The target is a bacterial PqqD family protein.

Target sequence: MFRKKENEKALSRREIIDQWLELFPFRQMDYESGDDDRITVLVPHPENWLTRKLLPKPKHPAQKIRLDEIGSFVWRHFDGKHSINTICEKLDEKFGKRVESSRERTVIFAQQLYKNSYIKVFSKKNSDQSTAEDPAGDL

Starting nanobody, numbered sequentially along the chain: QVQLQESGGGLVQAGGSLRLSCAASGNTFSNDPMGWYRQAPGKEREFVAAIISEWLTNYADSVKGRFTISRDNAKNTVYLQMNSLKPEDTAVYYCASLFDDYWGQGTQVTVSS

The two are predicted to dock like this:
């Protein structure tokens, strides 16, 4: 069931993609760069604040989740300086056929990370940013 | 409320393959991290695989290279492709929503030698 933020009409799939392509995603999670240019995202465990209160030094203060090669490339560009459209152009150039339908797939990836608070999204480049966006509609 | 329904389990010979499905009903499922867990008789439930995005997945060491988790957002369904199955993979497999603590009923996978 889909609900619009301000209207009763749902955005079309194309309208959602077009809206997101112009956004500038910015990472909100710590991460590590490893071998093979792979990124590991450090995601706080939801129970960690209570567990930390009971444990003086937790063994795993954050869950480590590894991005594959394509995801790692995209994550590196979630720096508030690149629109999703620009990131897709770079994906197409670097990976070619391995990333067919790059715009739809990158928007889906960004939406998933946004919904989980791994990124924020902005309507302008980092230097012009004032307020994070809360875009309507899911793919 | 999200409801999760697993399917695709069964009996298979070692070395074989199965594909499990987890259909979600309700709303907002396409954005939640999803996972597969399994529980063999007399053992605690253990992590198998998780998917946040097609490019962001995690696997237990015991299944890396053999199992693949994937997601079809249009169908609100998460899949677990299990290849090169071993008797040690015999368990009830559960689909779960990782942040909301919703669980399916489980589907039995039995791998005979």
């Amino acid at each position: 069931m889909f609900r619009k933020k301000e209207n009763e009409k749902a955005l079309s799939r194309r309208e959602i993609i077009d809206q997101w392509l112009e956004l500038f995603p910015f990472r909100q999670m710590d991460y590590e760069s490893g071998d093979d240019d792979r990124i590991t995202v450090l995601v706080p465990h939801p129970e960690n604040w209570l567990t930390r209160k009971l444990l003086p030094k937790p063994k795993h203060p954050a869950q480590k989740i590894r991005l594959d090669e394509i995801g790692s490339f995209v994550w590196r560009h979630f720096d508030g300086k690149h629109s999703i459209n620009t990131i897709c152009e770079k994906l197409d150039e670097k990976f070619g056929k391995r990333v067919e339908s790059s715009r739809e797939r990158t928007v889906i990836f960004a939406q998933q990370l946004y919904k989980n608070s791994y990124i924020k999204v902005f309507s302008k480049k980092n230097s012009d940013q004032s307020t994070a966006e809360d875009p309507a509609g899911d793919l | 409320q999200v409801q999760l329904q697993e399917s695709g389990g069964g009996l298979v010979q070692a070395g074989g393959s199965l594909r499990l499905s987890c259909a979600a009903s309700g709303n907002t499922f396409s954005n939640d991290p999803m996972g597969w867990y399994r529980q063999a008789p007399g053992k605690e439930r253990e992590f198998v695989a998780a998917i946040i995005s097609e490019w962001l997945t995690n696997y237990a060491d015991s299944v890396k290279g053999r199992f693949t988790i994937s997601r079809d957002n249009a169908k609100n369904t998460v899949y677990l492709q299990m290849n090169s199955l071993k008797p040690e993979d015999t368990a009830v497999y559960y689909c779960a929503s990782l942040f909301d603590d919703y669980w399916g009923q489980g589907t039995q996978v039995t791998v005979s030698s």

All structures here are computed, and every effect on binding is a prediction drawn from their interfaces rather than a measurement.

## Variant 1: positions 31 and 52

Asn31→Val + Ile52→Thr, in CDR1 and CDR2, is computed to be unfavorable. Neither this variant nor the starting nanobody docks in a reliable orientation, so contacts cannot explain the difference. The starting design remains the reference.

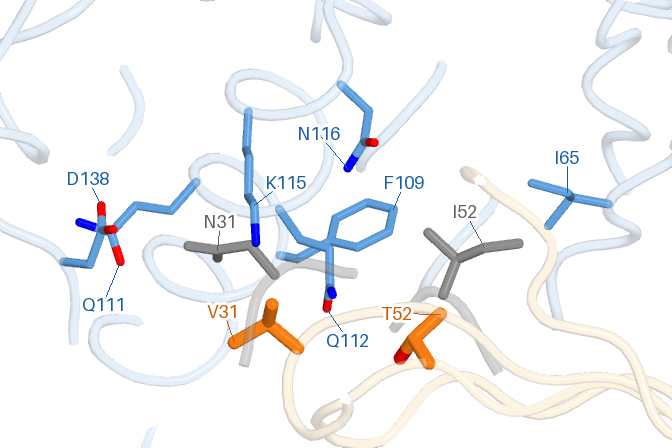
Asn31→Val + Ile52→Thr near target Ile65, Gln112 and Asn116, with old side chains gray, new ones orange and target residues blue. Only one of the repeated predictions is pictured each time, with dashes for its possible hydrogen bonds; the text counts only contacts that most of the models share.

## Variant 2: positions 30 and 31

Ser30→Asn + Asn31→Leu gives a better predicted binder and becomes the reference. A defined pose appears, with Asn30 making a backbone hydrogen bond to target Gln112. Leu31 makes another to target Asn116 and lies against Gln111, Gln112, Lys115 and Asp138. The gain cannot be assigned to either CDR1 mutation alone.

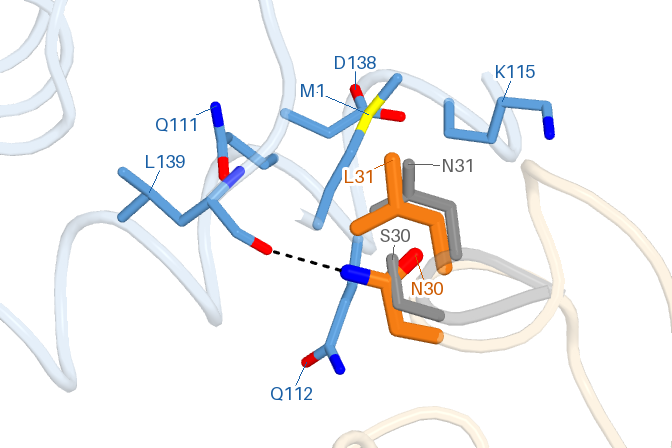
Ser30→Asn + Asn31→Leu with target Gln111, Gln112, Lys115 and Asp138.

## Variant 3: position 56

Leu56→Ala in CDR2 is predicted to be helpful and is carried forward. The leucine rests on target Ile65, Leu67 and Tyr118, whereas alanine only grazes Ile65, Arg66 and Leu67. Binder Asp101 also loses its salt bridge to target Arg52. Improvement despite these losses suggests that a small side chain lets the loop sit more comfortably.

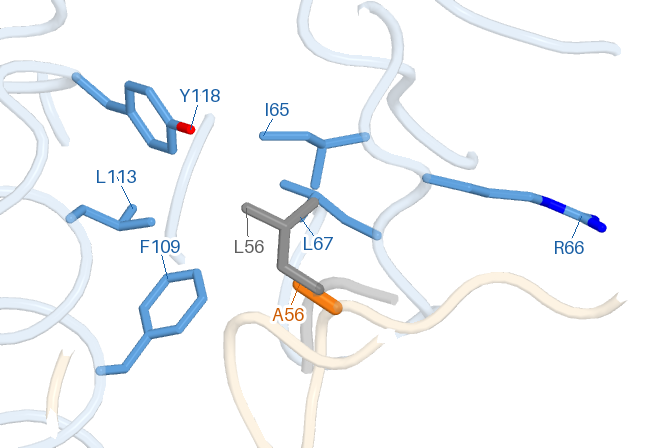
Leu56→Ala with target Ile65, Arg66, Leu67 and Tyr118.

## Variant 4: position 56

Ala56→Thr is computed to be strongly unfavorable. Threonine makes firmer contact with target Leu67, and binder Ile52 reaches target Tyr118. However, binder Ser53 loses its hydrogen bond to target Gln112, and binder Leu31 leaves target Gln111. A branched side chain here may push neighboring residues out of position.

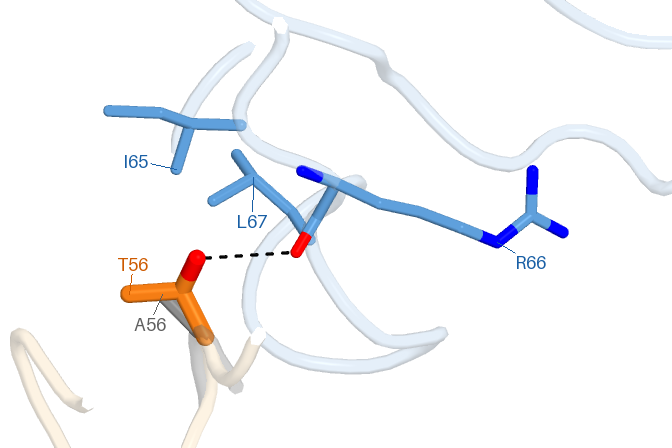
Ala56→Thr with target Ile65, Arg66 and Leu67.

## Variant 5: positions 53 and 57

Ser53→Pro + Thr57→Phe yields a much poorer predicted binder. In the reference, Ser53 touches target Phe109 and hydrogen-bonds to Gln112, while Thr57 pairs backbone to backbone with target Arg66. The variant has no dependable pose. Proline's rigid ring or phenylalanine's bulk could each disturb CDR2.

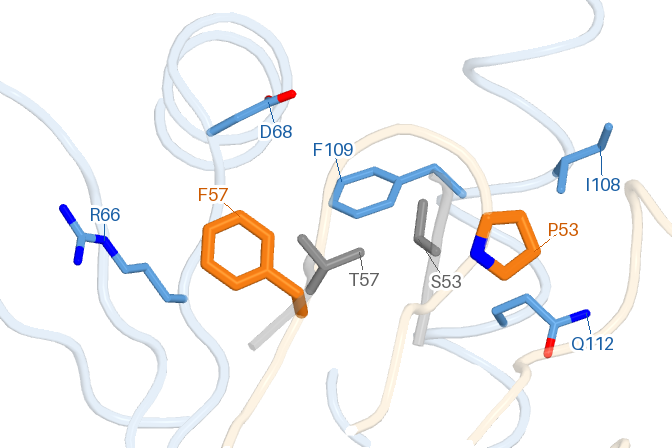
Ser53→Pro + Thr57→Phe with target Arg66, Phe109 and Gln112.

## Variant 6: position 52

Ile52→Asp is predicted to be very harmful. The isoleucine sits against target Ile65, and with aspartate the complex no longer settles into a clear arrangement. The likely cost is placing a charge, which needs water or a polar partner, against a hydrophobic surface.

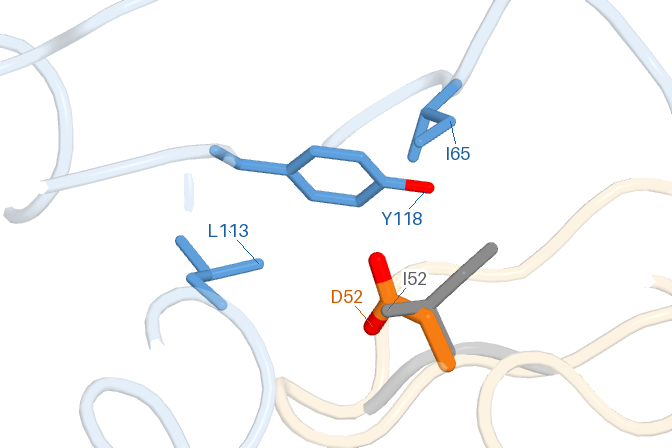
Ile52→Asp laid onto the reference pose, with target Ile65, Leu113 and Tyr118.

## Variant 7: positions 55 and 98

Trp55→Thr + Leu98→Tyr is computed to be highly unfavorable, and the pose becomes uncertain. Trp55 in CDR2 contacts target Asp68, Ile70, Gly71, Arg105, Thr106 and Phe109, and its backbone bonds to that of Asp68. Leu98 in CDR3 has no consistent target contact. Threonine cannot cover the same surface as an indole ring, making it the likelier cause, though neither mutation is tested alone.

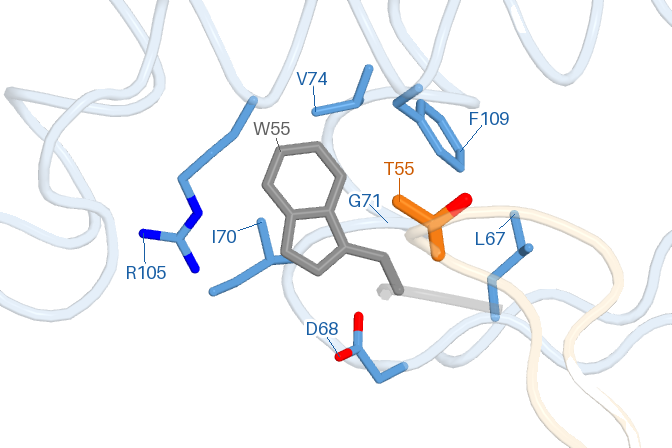
Trp55→Thr laid onto the reference pose, with target Asp68, Ile70, Gly71, Arg105 and Phe109.

## Variant 8: positions 33 and 52

Pro33→Val + Ile52→Leu makes a far better predicted binder and is the new reference. The pose shifts. Where Pro33 only brushes target Asn116, Val33 meets Ile65, and Leu52 keeps the isoleucine's contact with Ile65 while adding Gln112 and Tyr118. Binder Asp32 now lies against target Asn116 and Tyr118, hydrogen-bonding to the latter.

Better hydrophobic fit and this new polar anchor plausibly outweigh the loss of binder Ser53's bond to target Gln112 and binder Leu31's contact with target Gln111. The two mutations' separate contributions are unknown.

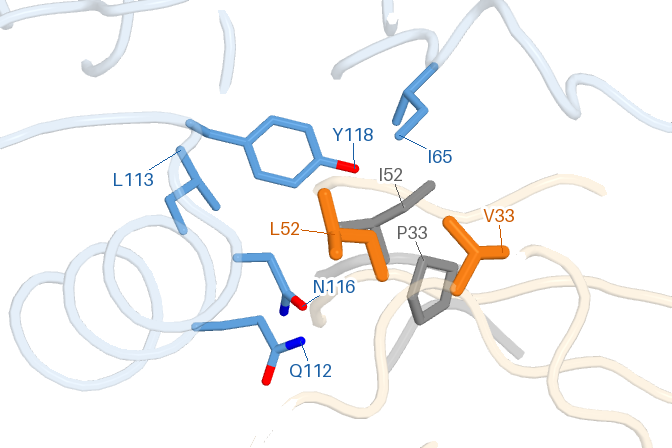
Pro33→Val + Ile52→Leu with target Ile65, Gln112, Asn116 and Tyr118.

## Variant 9: position 31

Leu31→Asn, restoring the starting residue, is predicted to be harmful. Leucine's backbone hydrogen bond to target Gln112 gives way to one with Asn116, and the asparagine touches Lys115. Next door, binder Asp32 loses its close fit against target Asn116 and Tyr118, suggesting that leucine helps hold CDR1 in place.

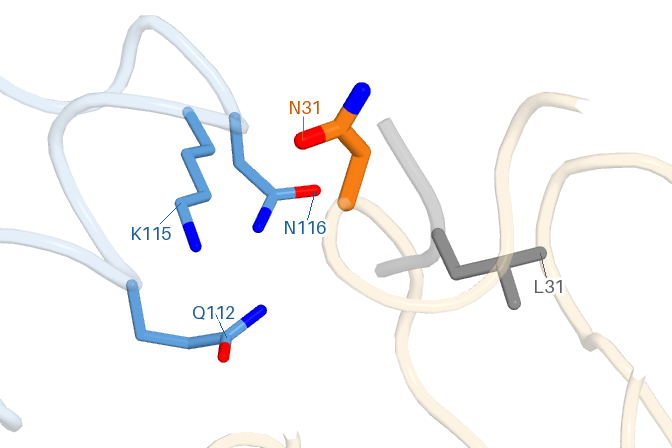
Leu31→Asn with target Gln112, Lys115 and Asn116.

## Variant 10: position 53

With Ser53→Asp, the nanobody is a poorer predicted binder. Aspartate keeps serine's contact with target Phe109 and adds a salt bridge to Arg105, which binder Glu54 also leans against. These gains do not explain the outcome. A charge beside both an aromatic ring and the acidic Glu54 may cost more than the bridge returns.

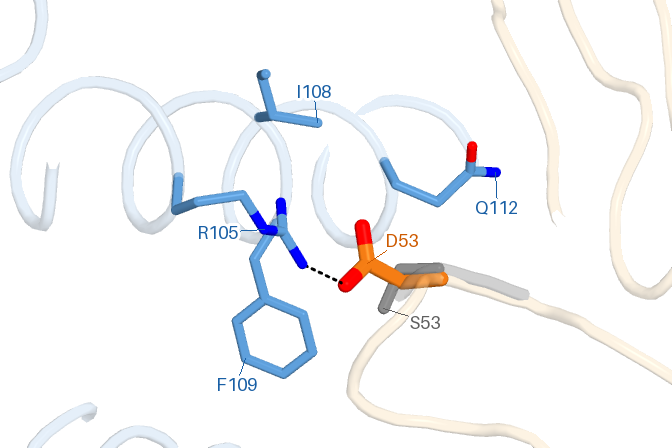
Ser53→Asp with target Arg105, Phe109 and Gln112.

## Variant 11: position 32

Asp32→Tyr is computed to be strongly unfavorable. Aspartate fits against target Asn116 and Tyr118 and hydrogen-bonds to Tyr118, while tyrosine only skims Asn116. Binder Leu31 gains contact with target Lys115, but binder Ser53 and Phe99 lose target Phe109 and Ile65, respectively. The ring seems too large for this spot, unsettling the other loops too.

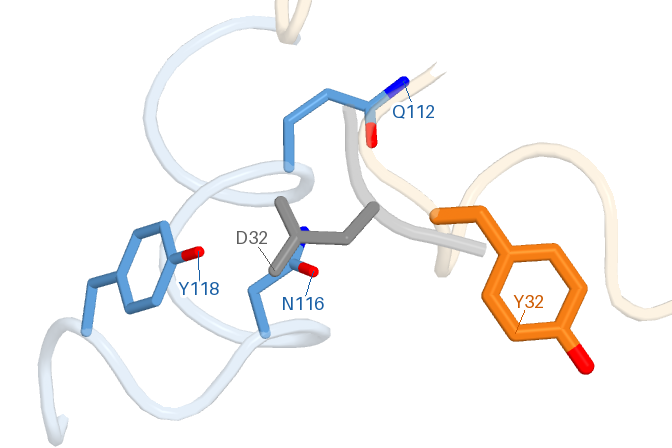
Asp32→Tyr with target Gln112, Asn116 and Tyr118.

## Variant 12: positions 30 and 52

Asn30→Arg + Leu52→Met is predicted to be harmful, and the pose moves. Arginine replaces light contact with target Lys115 and Asn116 with a hydrogen bond to the Lys115 backbone. Methionine keeps target Gln112 and Tyr118 but trades Ile65 for Leu113. Losing Ile65 may matter, although either mutation could be responsible.

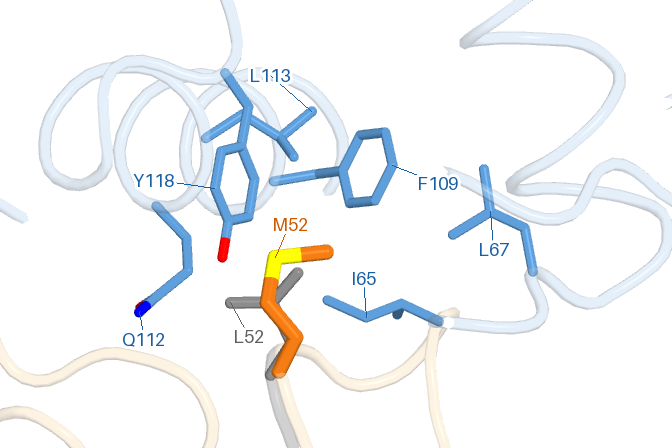
Leu52→Met with target Ile65, Gln112, Leu113 and Tyr118.

## Variant 13: position 31

Leu31→Phe produces a poorer predicted binder. As with asparagine, the backbone hydrogen bond moves from target Gln112 to Asn116, and the ring finds no surface to rest on. Hydrophobicity alone seems insufficient here, and leucine may matter more for how it positions the loop.

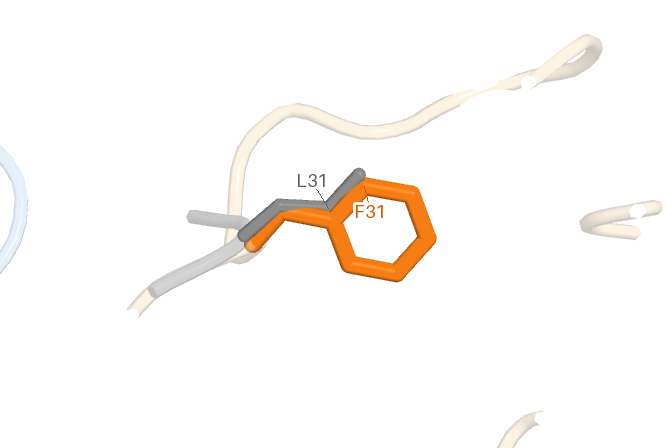
Leu31→Phe, with no target residue close enough to be drawn.

## Variant 14: positions 29 and 33

Phe29→Leu + Val33→Leu is predicted to be harmless but no help, so the reference stands. Leu29 retains only a trace of phenylalanine's contact with target Lys115, while Leu33 keeps valine's contact with Ile65 and adds Gln63. Both CDR1 positions may be tolerant, or a loss and a gain may cancel.

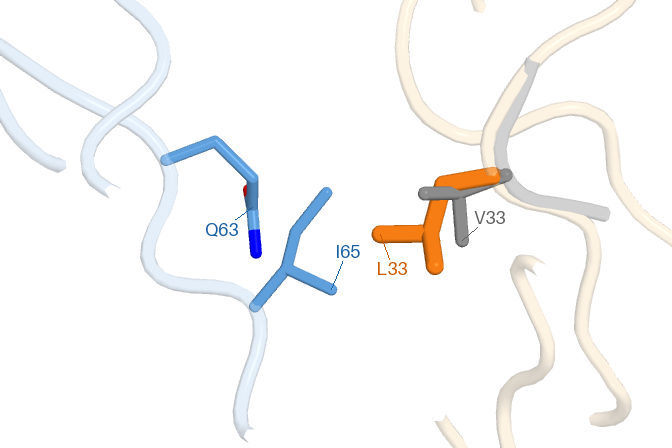
Val33→Leu with target Gln63 and Ile65.

## Variant 15: position 53

Ser53→Val is computed to be very unfavorable. Valine keeps serine's contact with target Phe109 and reaches Gln112, but binder Leu52 loses its own contact with Gln112. The branched side chain may crowd out its neighbor. Together with the aspartate result, this points to a small, uncharged residue here.

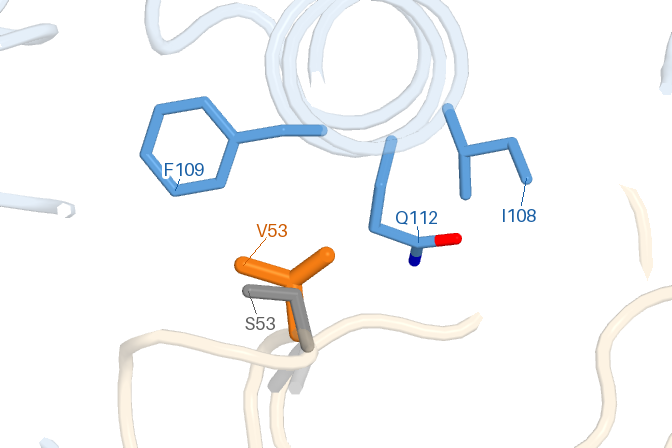
Ser53→Val with target Ile108, Phe109 and Gln112.

## The resulting design

Variant 8 is the best overall, carrying Ser30→Asn + Asn31→Leu + Pro33→Val + Ile52→Leu + Leu56→Ala. It is a far better predicted binder than the starting nanobody, and its interface is modelled with confidence.

Final sequence: QVQLQESGGGLVQAGGSLRLSCAASGNTFNLDVMGWYRQAPGKEREFVAAILSEWATNYADSVKGRFTISRDNAKNTVYLQMNSLKPEDTAVYYCASLFDDYWGQGTQVTVSS

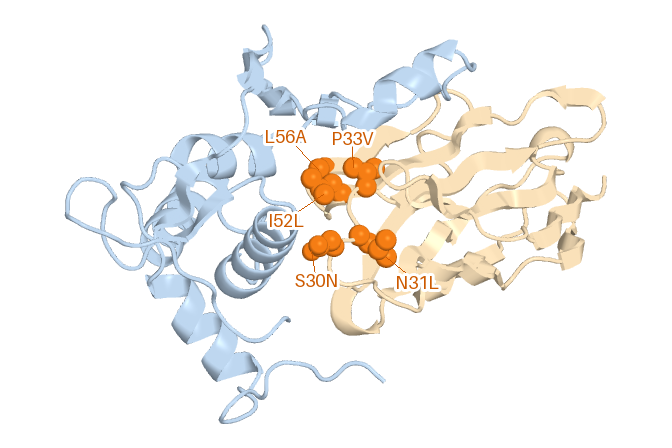
The whole final complex, with the target pale blue, the binder pale orange and side chains that differ from the start as orange spheres.

## What this target wants

The predictions favor hydrophobic cover for target Ile65, supplied by binder Val33, Leu52 and Phe99, with Leu52 also reaching target Tyr118. They also support keeping the large aromatic Trp55, which spans the surface from target Asp68 and Ile70 to Arg105 and Phe109.

Polar contacts complete the modelled interface. Binder Asp32 hydrogen-bonds to target Tyr118, and binder Glu54 forms a salt bridge with target Arg105. Target Gln112 bonds to the binder's Leu31 backbone and framework Asn73. Glu54, Asn73 and Phe99 are never mutated, so their importance is inferred from contacts alone.

On the binder, the predictions favor leucine at 31, a compact hydrogen-bond acceptor at 32, aliphatic side chains at 33 and 52, and small residues at 53 and 56. They disfavor aspartate at 52 or 53, aromatic rings at 31 or 32, and branched side chains at 53 or 56. An added contact or salt bridge is no guarantee of better predicted binding, especially when a neighboring residue loses its own.